Design review of a nanobody against an Oscillospiraceae Smr domain-containing protein

The starting design is a 121-residue nanobody that sits against a stretch of loops and short helices near the C-terminus of its target, an Smr domain-containing protein from Oscillospiraceae. All structures and binding outcomes here are computed, and none is measured.

Target sequence: MKAITRELNLELGRPTADEALRRLEAELEAARHMNTPLLKLIHGYGSSGKGGRIRTASRKYLLAQQEKGRIAAVVPGERFTIFDETTRRALQQYPHLRQDRDLERENMGVTFVFMRRF

Starting nanobody: QVQLVESGGGLVQAGGSLRLSCAASGFTLSDDLVYWYRQAPGKEREWVAAINYRKGRTRYADSVKGRFTISRDNAKNTVYLQMNSLKPEDTAVYYCNVLALPPSGPREEYWGQGTQVTVSA

Computed backbone of the complex, before any changes:
Amino acid sequence: MKAITRELNLELGRPTADEALRRLEAELEAARHMNTPLLKLIHGYGSSGKGGRIRTASRKYLLAQQEKGRIAAVVPGERFTIFDETTRRALQQYPHLRQDRDLERENMGVTFVFMRRF
Amino acid sequence: QVQLVESGGGLVQAGGSLRLSCAASGFTLSDDLVYWYRQAPGKEREWVAAINYRKGRTRYADSVKGRFTISRDNAKNTVYLQMNSLKPEDTAVYYCNVLALPPSGPREEYWGQGTQVTVSA
């Protein structure tokens, strides 16, 4: 079965940052149980590009999970570019990402989460 | 229909230069990612160079860094690969690959048919 990106809109229902984080925690647990290899999180970044609370909480949590070895890699949308080494490795493992519209767009409102090493 | 046409290949002696062209028709290059790949006989296709068309940023495989330059000419809707200091190991079919960004939907991938480059000792 070909790998697909599980897309999660953490802004759906206009949650608080805490509510969005609890959903992210649940979705990561589900991803581990279902062997989902990769998630794309849509969290926004605020109207000025500063102070996106869901983005900030989500990325802090994800970096902690990566440090604990519970996820393999985190690629912020602004680093989703062929000029980033992790992104290049991800594109080799998950070729369908070459078709993602956010490639090379520096979209600060998304984050890619890779559950498996590549 | 969208087409990519490579040209500029040929036979050249080691140390020589060639300029490959990848001319796009059926769409205008804008937010597209353009790659050059090559495939030598009996080997896997390998990436050579890339340009982020919107930003103009470039990246090269280590084997060609300093010798090859990828560039664009917007007026001709064309991407170039300038190949200098050619070596016999650069002998391959060179392919242009474009990841186009349409107004909506996923990126669309296009390949040219390739152009042969042969570098004699």

Numbering is sequential along each chain, with no antibody scheme applied. CDR1 and CDR2 meet target Ile82, Phe83, Arg88 and the stretch from Leu103 to Glu106. CDR3 runs along target Arg98, Gln99 and Arg101, partly through backbone hydrogen bonds. Each variant is built on the baseline, the best design so far, and all substitutions are in the binder.

1. Leu29 to Phe and Tyr35 to Glu in CDR1 accompany Asn52 to Arg in CDR2. Leu29 has no steady contact, Tyr35 rests on target Ile82, and Asn52 touches target Phe83 and hydrogen-bonds to target Glu104. Predicted affinity goes up, and all three enter the baseline. Glu35 forms a salt bridge with target Arg98, Arg52 forms others with target Glu104 and Glu106, and Phe29 makes no lasting contact. Binder Asp31 loses its bridge to target Arg105. The new charge pairs may help, but no single substitution can be credited here.

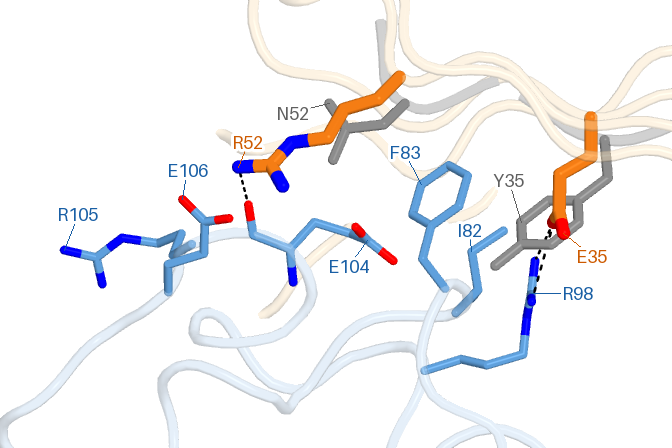
Asn52 to Arg and Tyr35 to Glu near target Ile82, Phe83, Arg98, Glu104 and Glu106, with old side chains gray, new ones orange and target residues blue. In every panel, a dashed line is a polar contact in that particular model; the text follows the consensus of the predictions, so the two can differ.

2. Ser104 to Pro alters a CDR3 residue that only grazes target Arg101. Modelled binding is weaker than the baseline's, and Ser stays. The proline brushes target Arg105, while binder Lys55 loses its salt bridge to target Glu106. Proline restricts the backbone, which may shift how the nanobody sits.

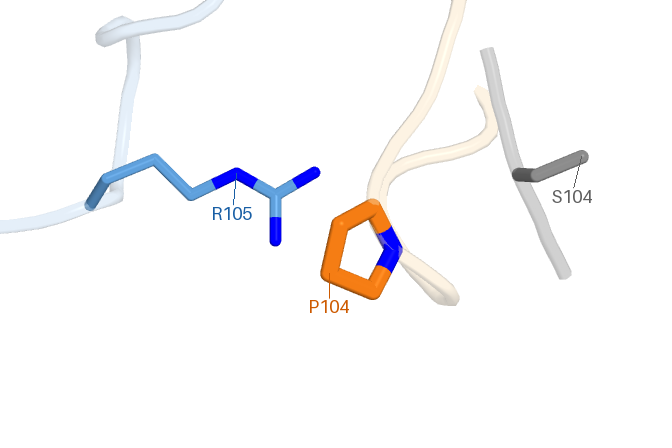
Ser104 to Pro beside target Arg105, with the old binder laid onto the new pose.

3. Ser104 to Gln replaces the same serine at the edge of target Arg101. The substitution leaves predicted binding about unchanged and is not kept. Gln is just as marginal a contact, suggesting that backbone freedom matters more here than side-chain length.

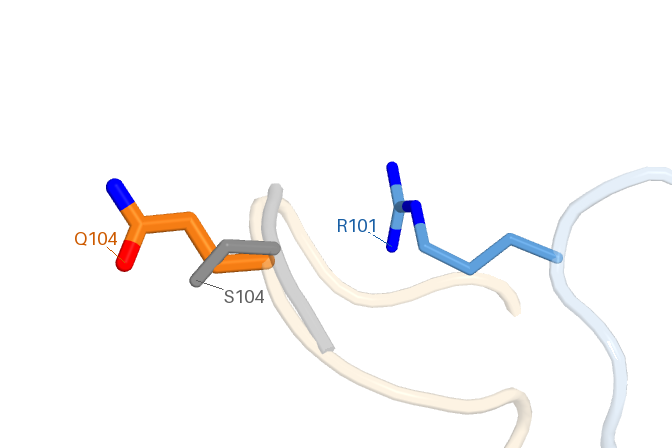
Ser104 to Gln beside target Arg101.

4. Glu35 to Tyr restores the original CDR1 residue in place of the one paired with target Arg98. If tested, this variant is expected to come out far behind the baseline, so Glu stays. Tyr returns to target Ile82, and the salt bridge is gone. This isolates position 35, where an acid facing the arginine appears much more useful than an aromatic contact.

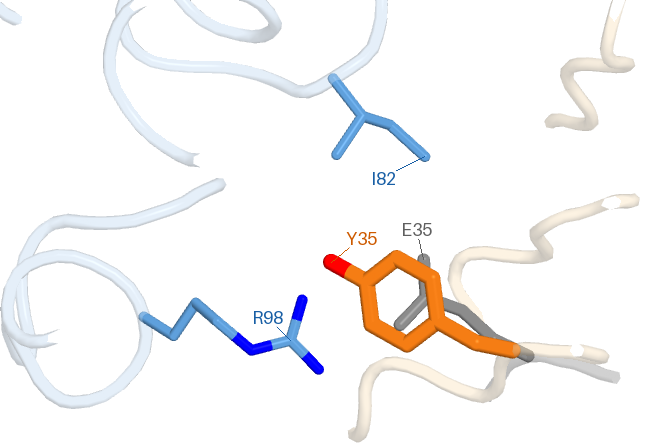
Glu35 to Tyr with target Ile82 and Arg98.

5. Glu35 to Lys is combined with Asn97 to Asp and Gly105 to Asn in CDR3. Glu35 and Asn97 both engage target Arg98, and the Gly105 backbone hydrogen-bonds to target Arg101. Predicted affinity drops sharply, and none is kept. No reliable pose emerges, so new contacts cannot be read. Lysine could repel target Arg98, but the effects are not separable.

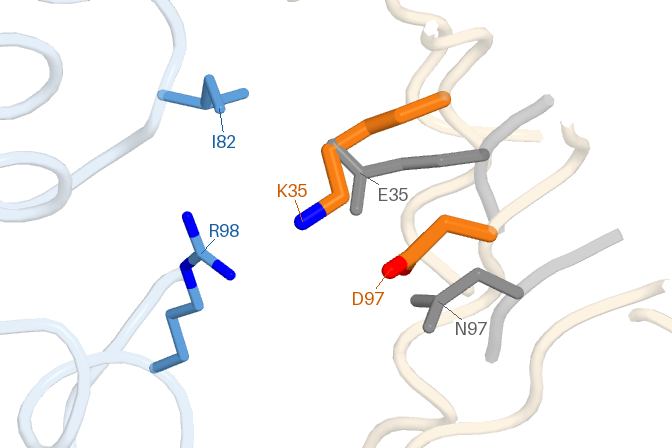
Glu35 to Lys and Asn97 to Asp with target Ile82 and Arg98.

6. Leu99 to Met, Gly105 to Leu and Arg107 to Val all fall in CDR3. Leu99 lies against target Arg98, Gly105 bonds to target Arg101, and Arg107 touches and hydrogen-bonds to target Gln99 and Leu103. Computed binding is far weaker than the baseline's, and the set is dropped. The complex has no dependable placement, perhaps because so much of the loop's grip changes at once.

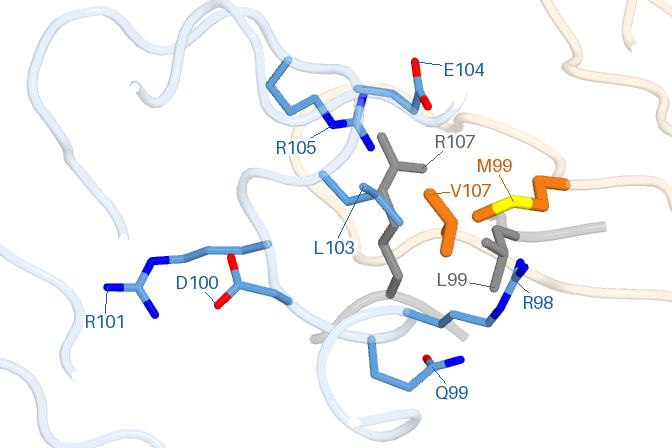
Arg107 to Val and Leu99 to Met along target Arg98, Gln99, Arg101 and Leu103.

7. Arg57 to Trp in CDR2 joins Leu99 to Gly and Pro103 to Glu in CDR3. The old residues touch target Phe83, Arg98 and Arg101 respectively, the last by a backbone hydrogen bond. Together the substitutions greatly weaken predicted binding and are discarded. The pose is uncertain. Losing a proline and gaining a glycine could loosen CDR3, though the tryptophan may also contribute.

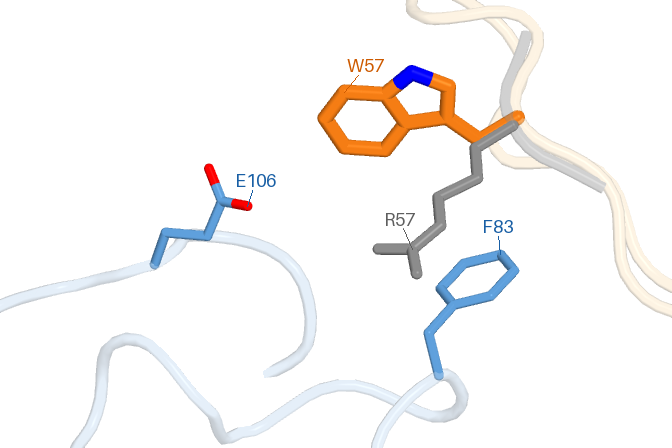
Arg57 to Trp near target Phe83 and Glu106, with the variant laid onto the earlier design's pose.

8. Glu35 to Tyr, Arg59 to Lys and Leu99 to Gln span all three CDRs. Glu35 and Leu99 contact target Arg98, while Arg59 lies against target Phe83 and the like-charged Arg88. The variant is predicted to fall far behind the baseline, which stands. It finds no convincing position on the target. Tyr35 alone is costly in variant 4, so this says little about the other two.

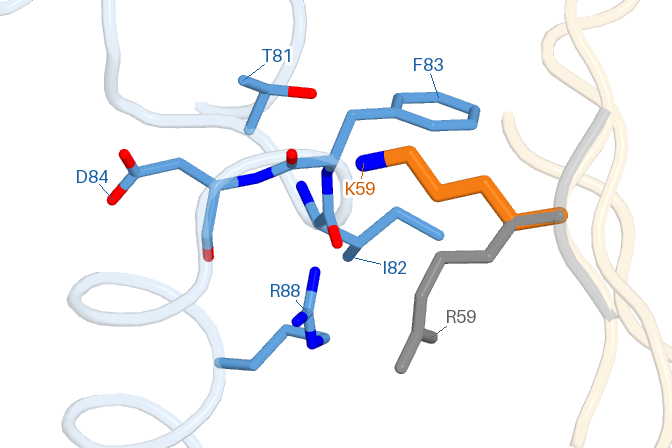
Arg59 to Lys near target Phe83 and Arg88, with the variant laid onto the earlier design's pose.

9. Arg57 to Phe, Thr58 to Trp and Arg59 to Tyr make a run of CDR2 aromatic. Both arginines lean on target Phe83, Arg59 also meets target Arg88, and Thr58 skims Phe83. Predicted affinity goes down, and the baseline is retained. Of the three, only Tyr59 holds a contact, with target Phe83. The added rings apparently find little to grip, and removing the like-charge pairing does not compensate.

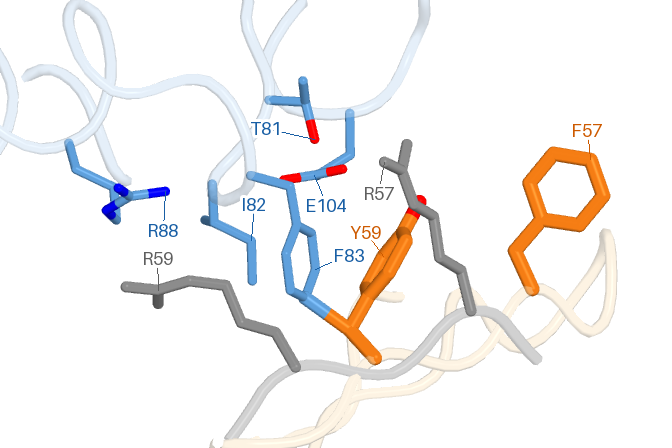
Arg59 to Tyr and Arg57 to Phe around target Phe83, Arg88 and Glu104.

10. Arg52 to Tyr in CDR2 comes with Gly105 to Ala and Pro106 to Tyr in CDR3. Arg52 contacts target Phe83, Glu104 and Glu106, Gly105 bonds to target Arg101, and Pro106 rests on target Gln99. Modelled binding is much weaker than the baseline's, and nothing carries forward. With no trustworthy pose the cause is unresolved, although replacing a neighbouring glycine and proline could reshape CDR3.

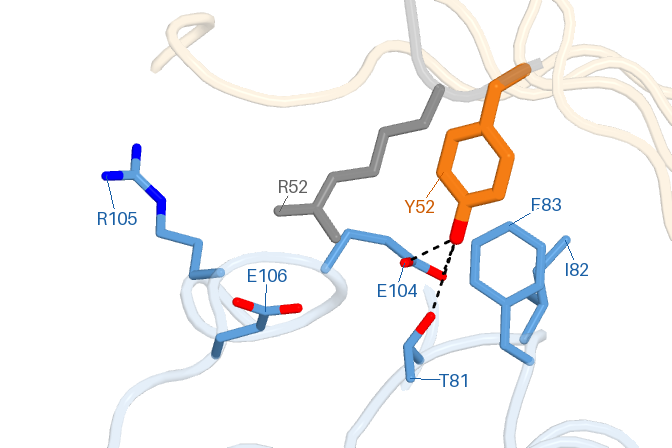
Arg52 to Tyr near target Phe83, Glu104 and Glu106.

11. Arg52 to Gly removes the CDR2 side chain that lies on target Phe83 and forms salt bridges with target Glu104 and Glu106. The substitution strengthens predicted binding and joins the baseline. Gly only skims Phe83, but binder Leu33 now meets that ring, and binder Arg54 reaches target Arg105. Removing bulk may let the neighbours settle, and the lost salt bridges were perhaps worth less than they looked.

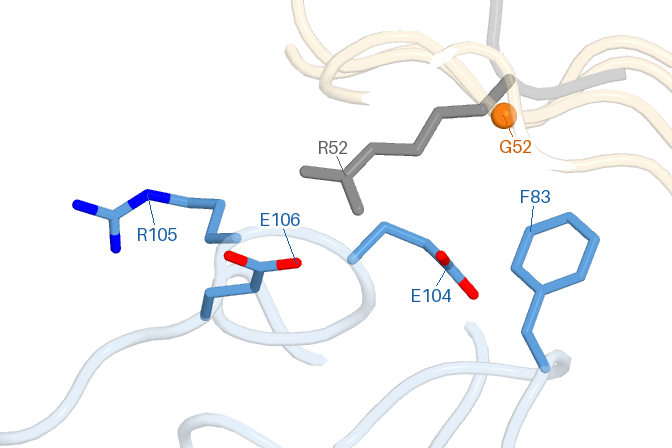
Arg52 to Gly with target Phe83, Glu104, Arg105 and Glu106.

12. Leu101 to Gln changes a CDR3 residue lying against target Arg101 and Arg105. The variant is expected to come out far behind the baseline, and Leu stays. Gln keeps only the Arg105 contact. Binder Pro102 loses its backbone bond to target Arg101, and binder Lys55 its bridge to target Glu106. Leucine probably suits the nonpolar stems of the arginines and steadies the loop.

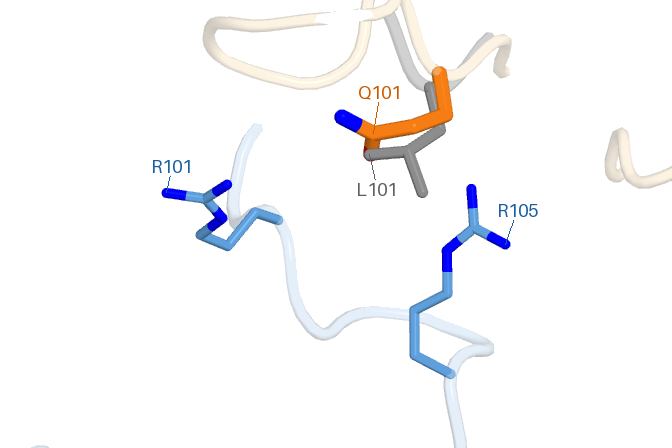
Leu101 to Gln with target Arg101 and Arg105.

13. Asn97 to Asp puts a charge on a CDR3 residue that hydrogen-bonds to target Arg98. Predicted affinity stays about the same, and Asn is retained. The contact becomes a salt bridge. With binder Glu35 and Glu109 already pairing with this arginine, another acid may have little to add.

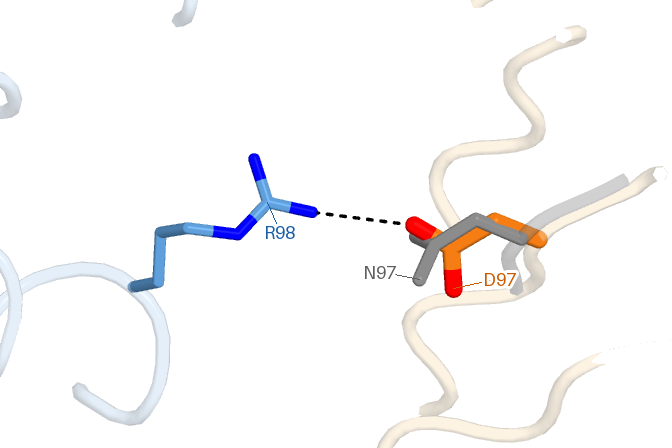
Asn97 to Asp beside target Arg98.

14. Gly52 to Asn returns the starting residue to a CDR2 position now in only faint contact with target Phe83. Computed binding is on par with the baseline's, and Gly stays. Asn touches Phe83 and hydrogen-bonds to target Glu104, but binder Leu33 leaves the ring and binder Arg57 loses a salt bridge to target Glu106. These changes may cancel, and the position seems to accept either small residue.

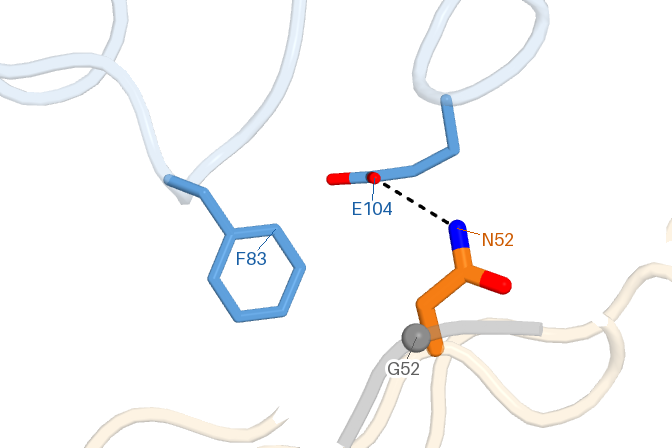
Gly52 to Asn with target Phe83 and Glu104.

15. Gly105 to Ala adds a methyl group where the CDR3 backbone hydrogen-bonds to target Arg101. The substitution greatly weakens predicted binding and is not kept. Ala has no steady contact, and the backbone bond from binder Pro102 moves from target Arg101 to Arg105. The loop probably needs the tight fit or backbone angles that glycine allows. Replacing this glycine could also account for variants 5, 6 and 10.

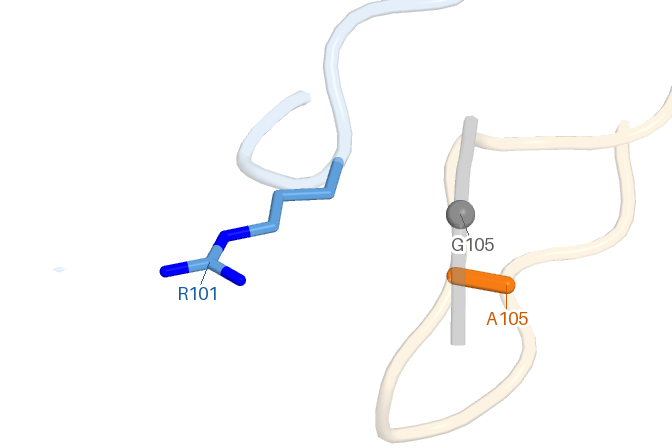
Gly105 to Ala beside target Arg101.

16. Glu109 to Phe replaces a CDR3 acid that forms a salt bridge with target Arg98. The prediction puts this variant far behind the baseline, so it is dropped. No credible pose is found. A bulky, neutral ring cannot supply the charge pair and may crowd the site.

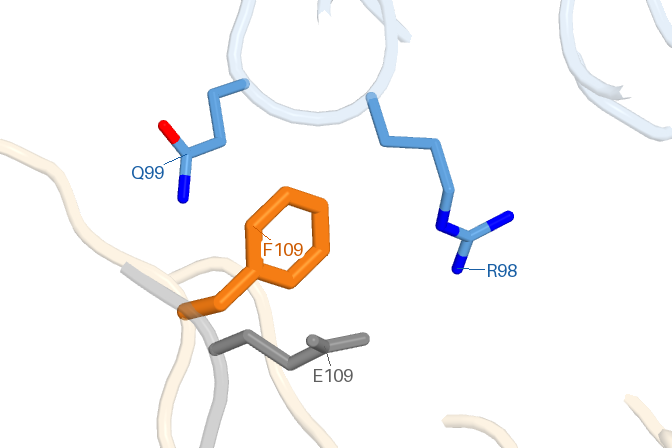
Glu109 to Phe with target Arg98 and Gln99.

17. Glu109 to Asp shortens the same partner of target Arg98 by one carbon. Predicted affinity goes up, and the substitution is kept. Asp holds the salt bridge and adds a hydrogen bond to target Gln99, while binder Arg54 moves away from the like-charged target Arg105. The shorter acid appears better placed to serve both Arg98 and Gln99.

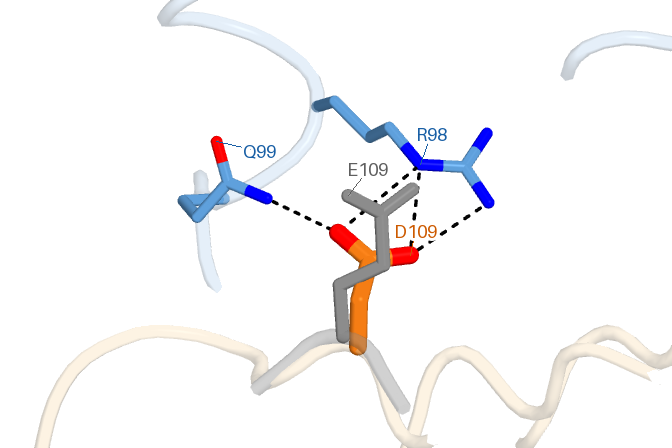
Glu109 to Asp with target Arg98 and Gln99.

Variant 17 is the best design overall, with a confidently modelled interface and far stronger predicted binding than the start. It carries Leu29 to Phe, Tyr35 to Glu, Asn52 to Gly and Glu109 to Asp, although Phe29 is never examined alone.

Final nanobody: QVQLVESGGGLVQAGGSLRLSCAASGFTFSDDLVEWYRQAPGKEREWVAAIGYRKGRTRYADSVKGRFTISRDNAKNTVYLQMNSLKPEDTAVYYCNVLALPPSGPREDYWGQGTQVTVSA

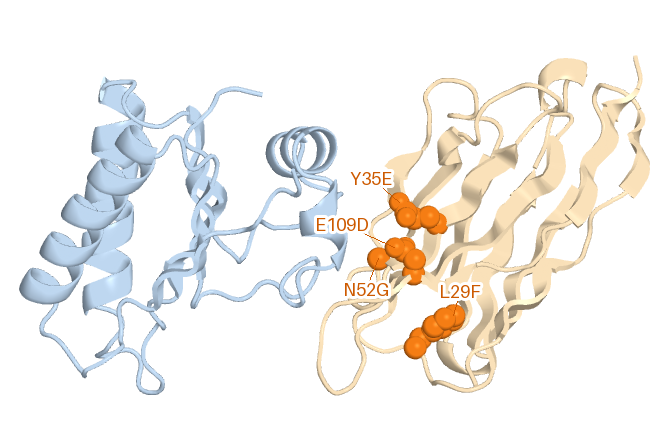
The whole final complex, with the target pale blue, the binder pale orange and side chains that differ from the start as orange spheres.

The predictions favor a binder organized around target Arg98, with acids at binder positions 35 and 109, preferably Asp at 109, and either Asn or Asp at 97. Along target Arg101 and Arg105, they favor nonpolar Leu101 and a CDR3 backbone shaped around Gly105. Binder Leu99, Pro103, Pro106 and Arg107 also line the interface, but are changed only in combinations, so their individual needs remain open. Facing target Phe83, small Gly or Asn suits binder position 52, with Leu33, Arg57 and Arg59 covering the ring in the final design and Lys55 and Arg57 pairing with target Glu106. The predictions disfavor aromatics in place of either acid, any side chain at binder position 105, Gln at 101, Pro at 104 and an all-aromatic run from 57 to 59.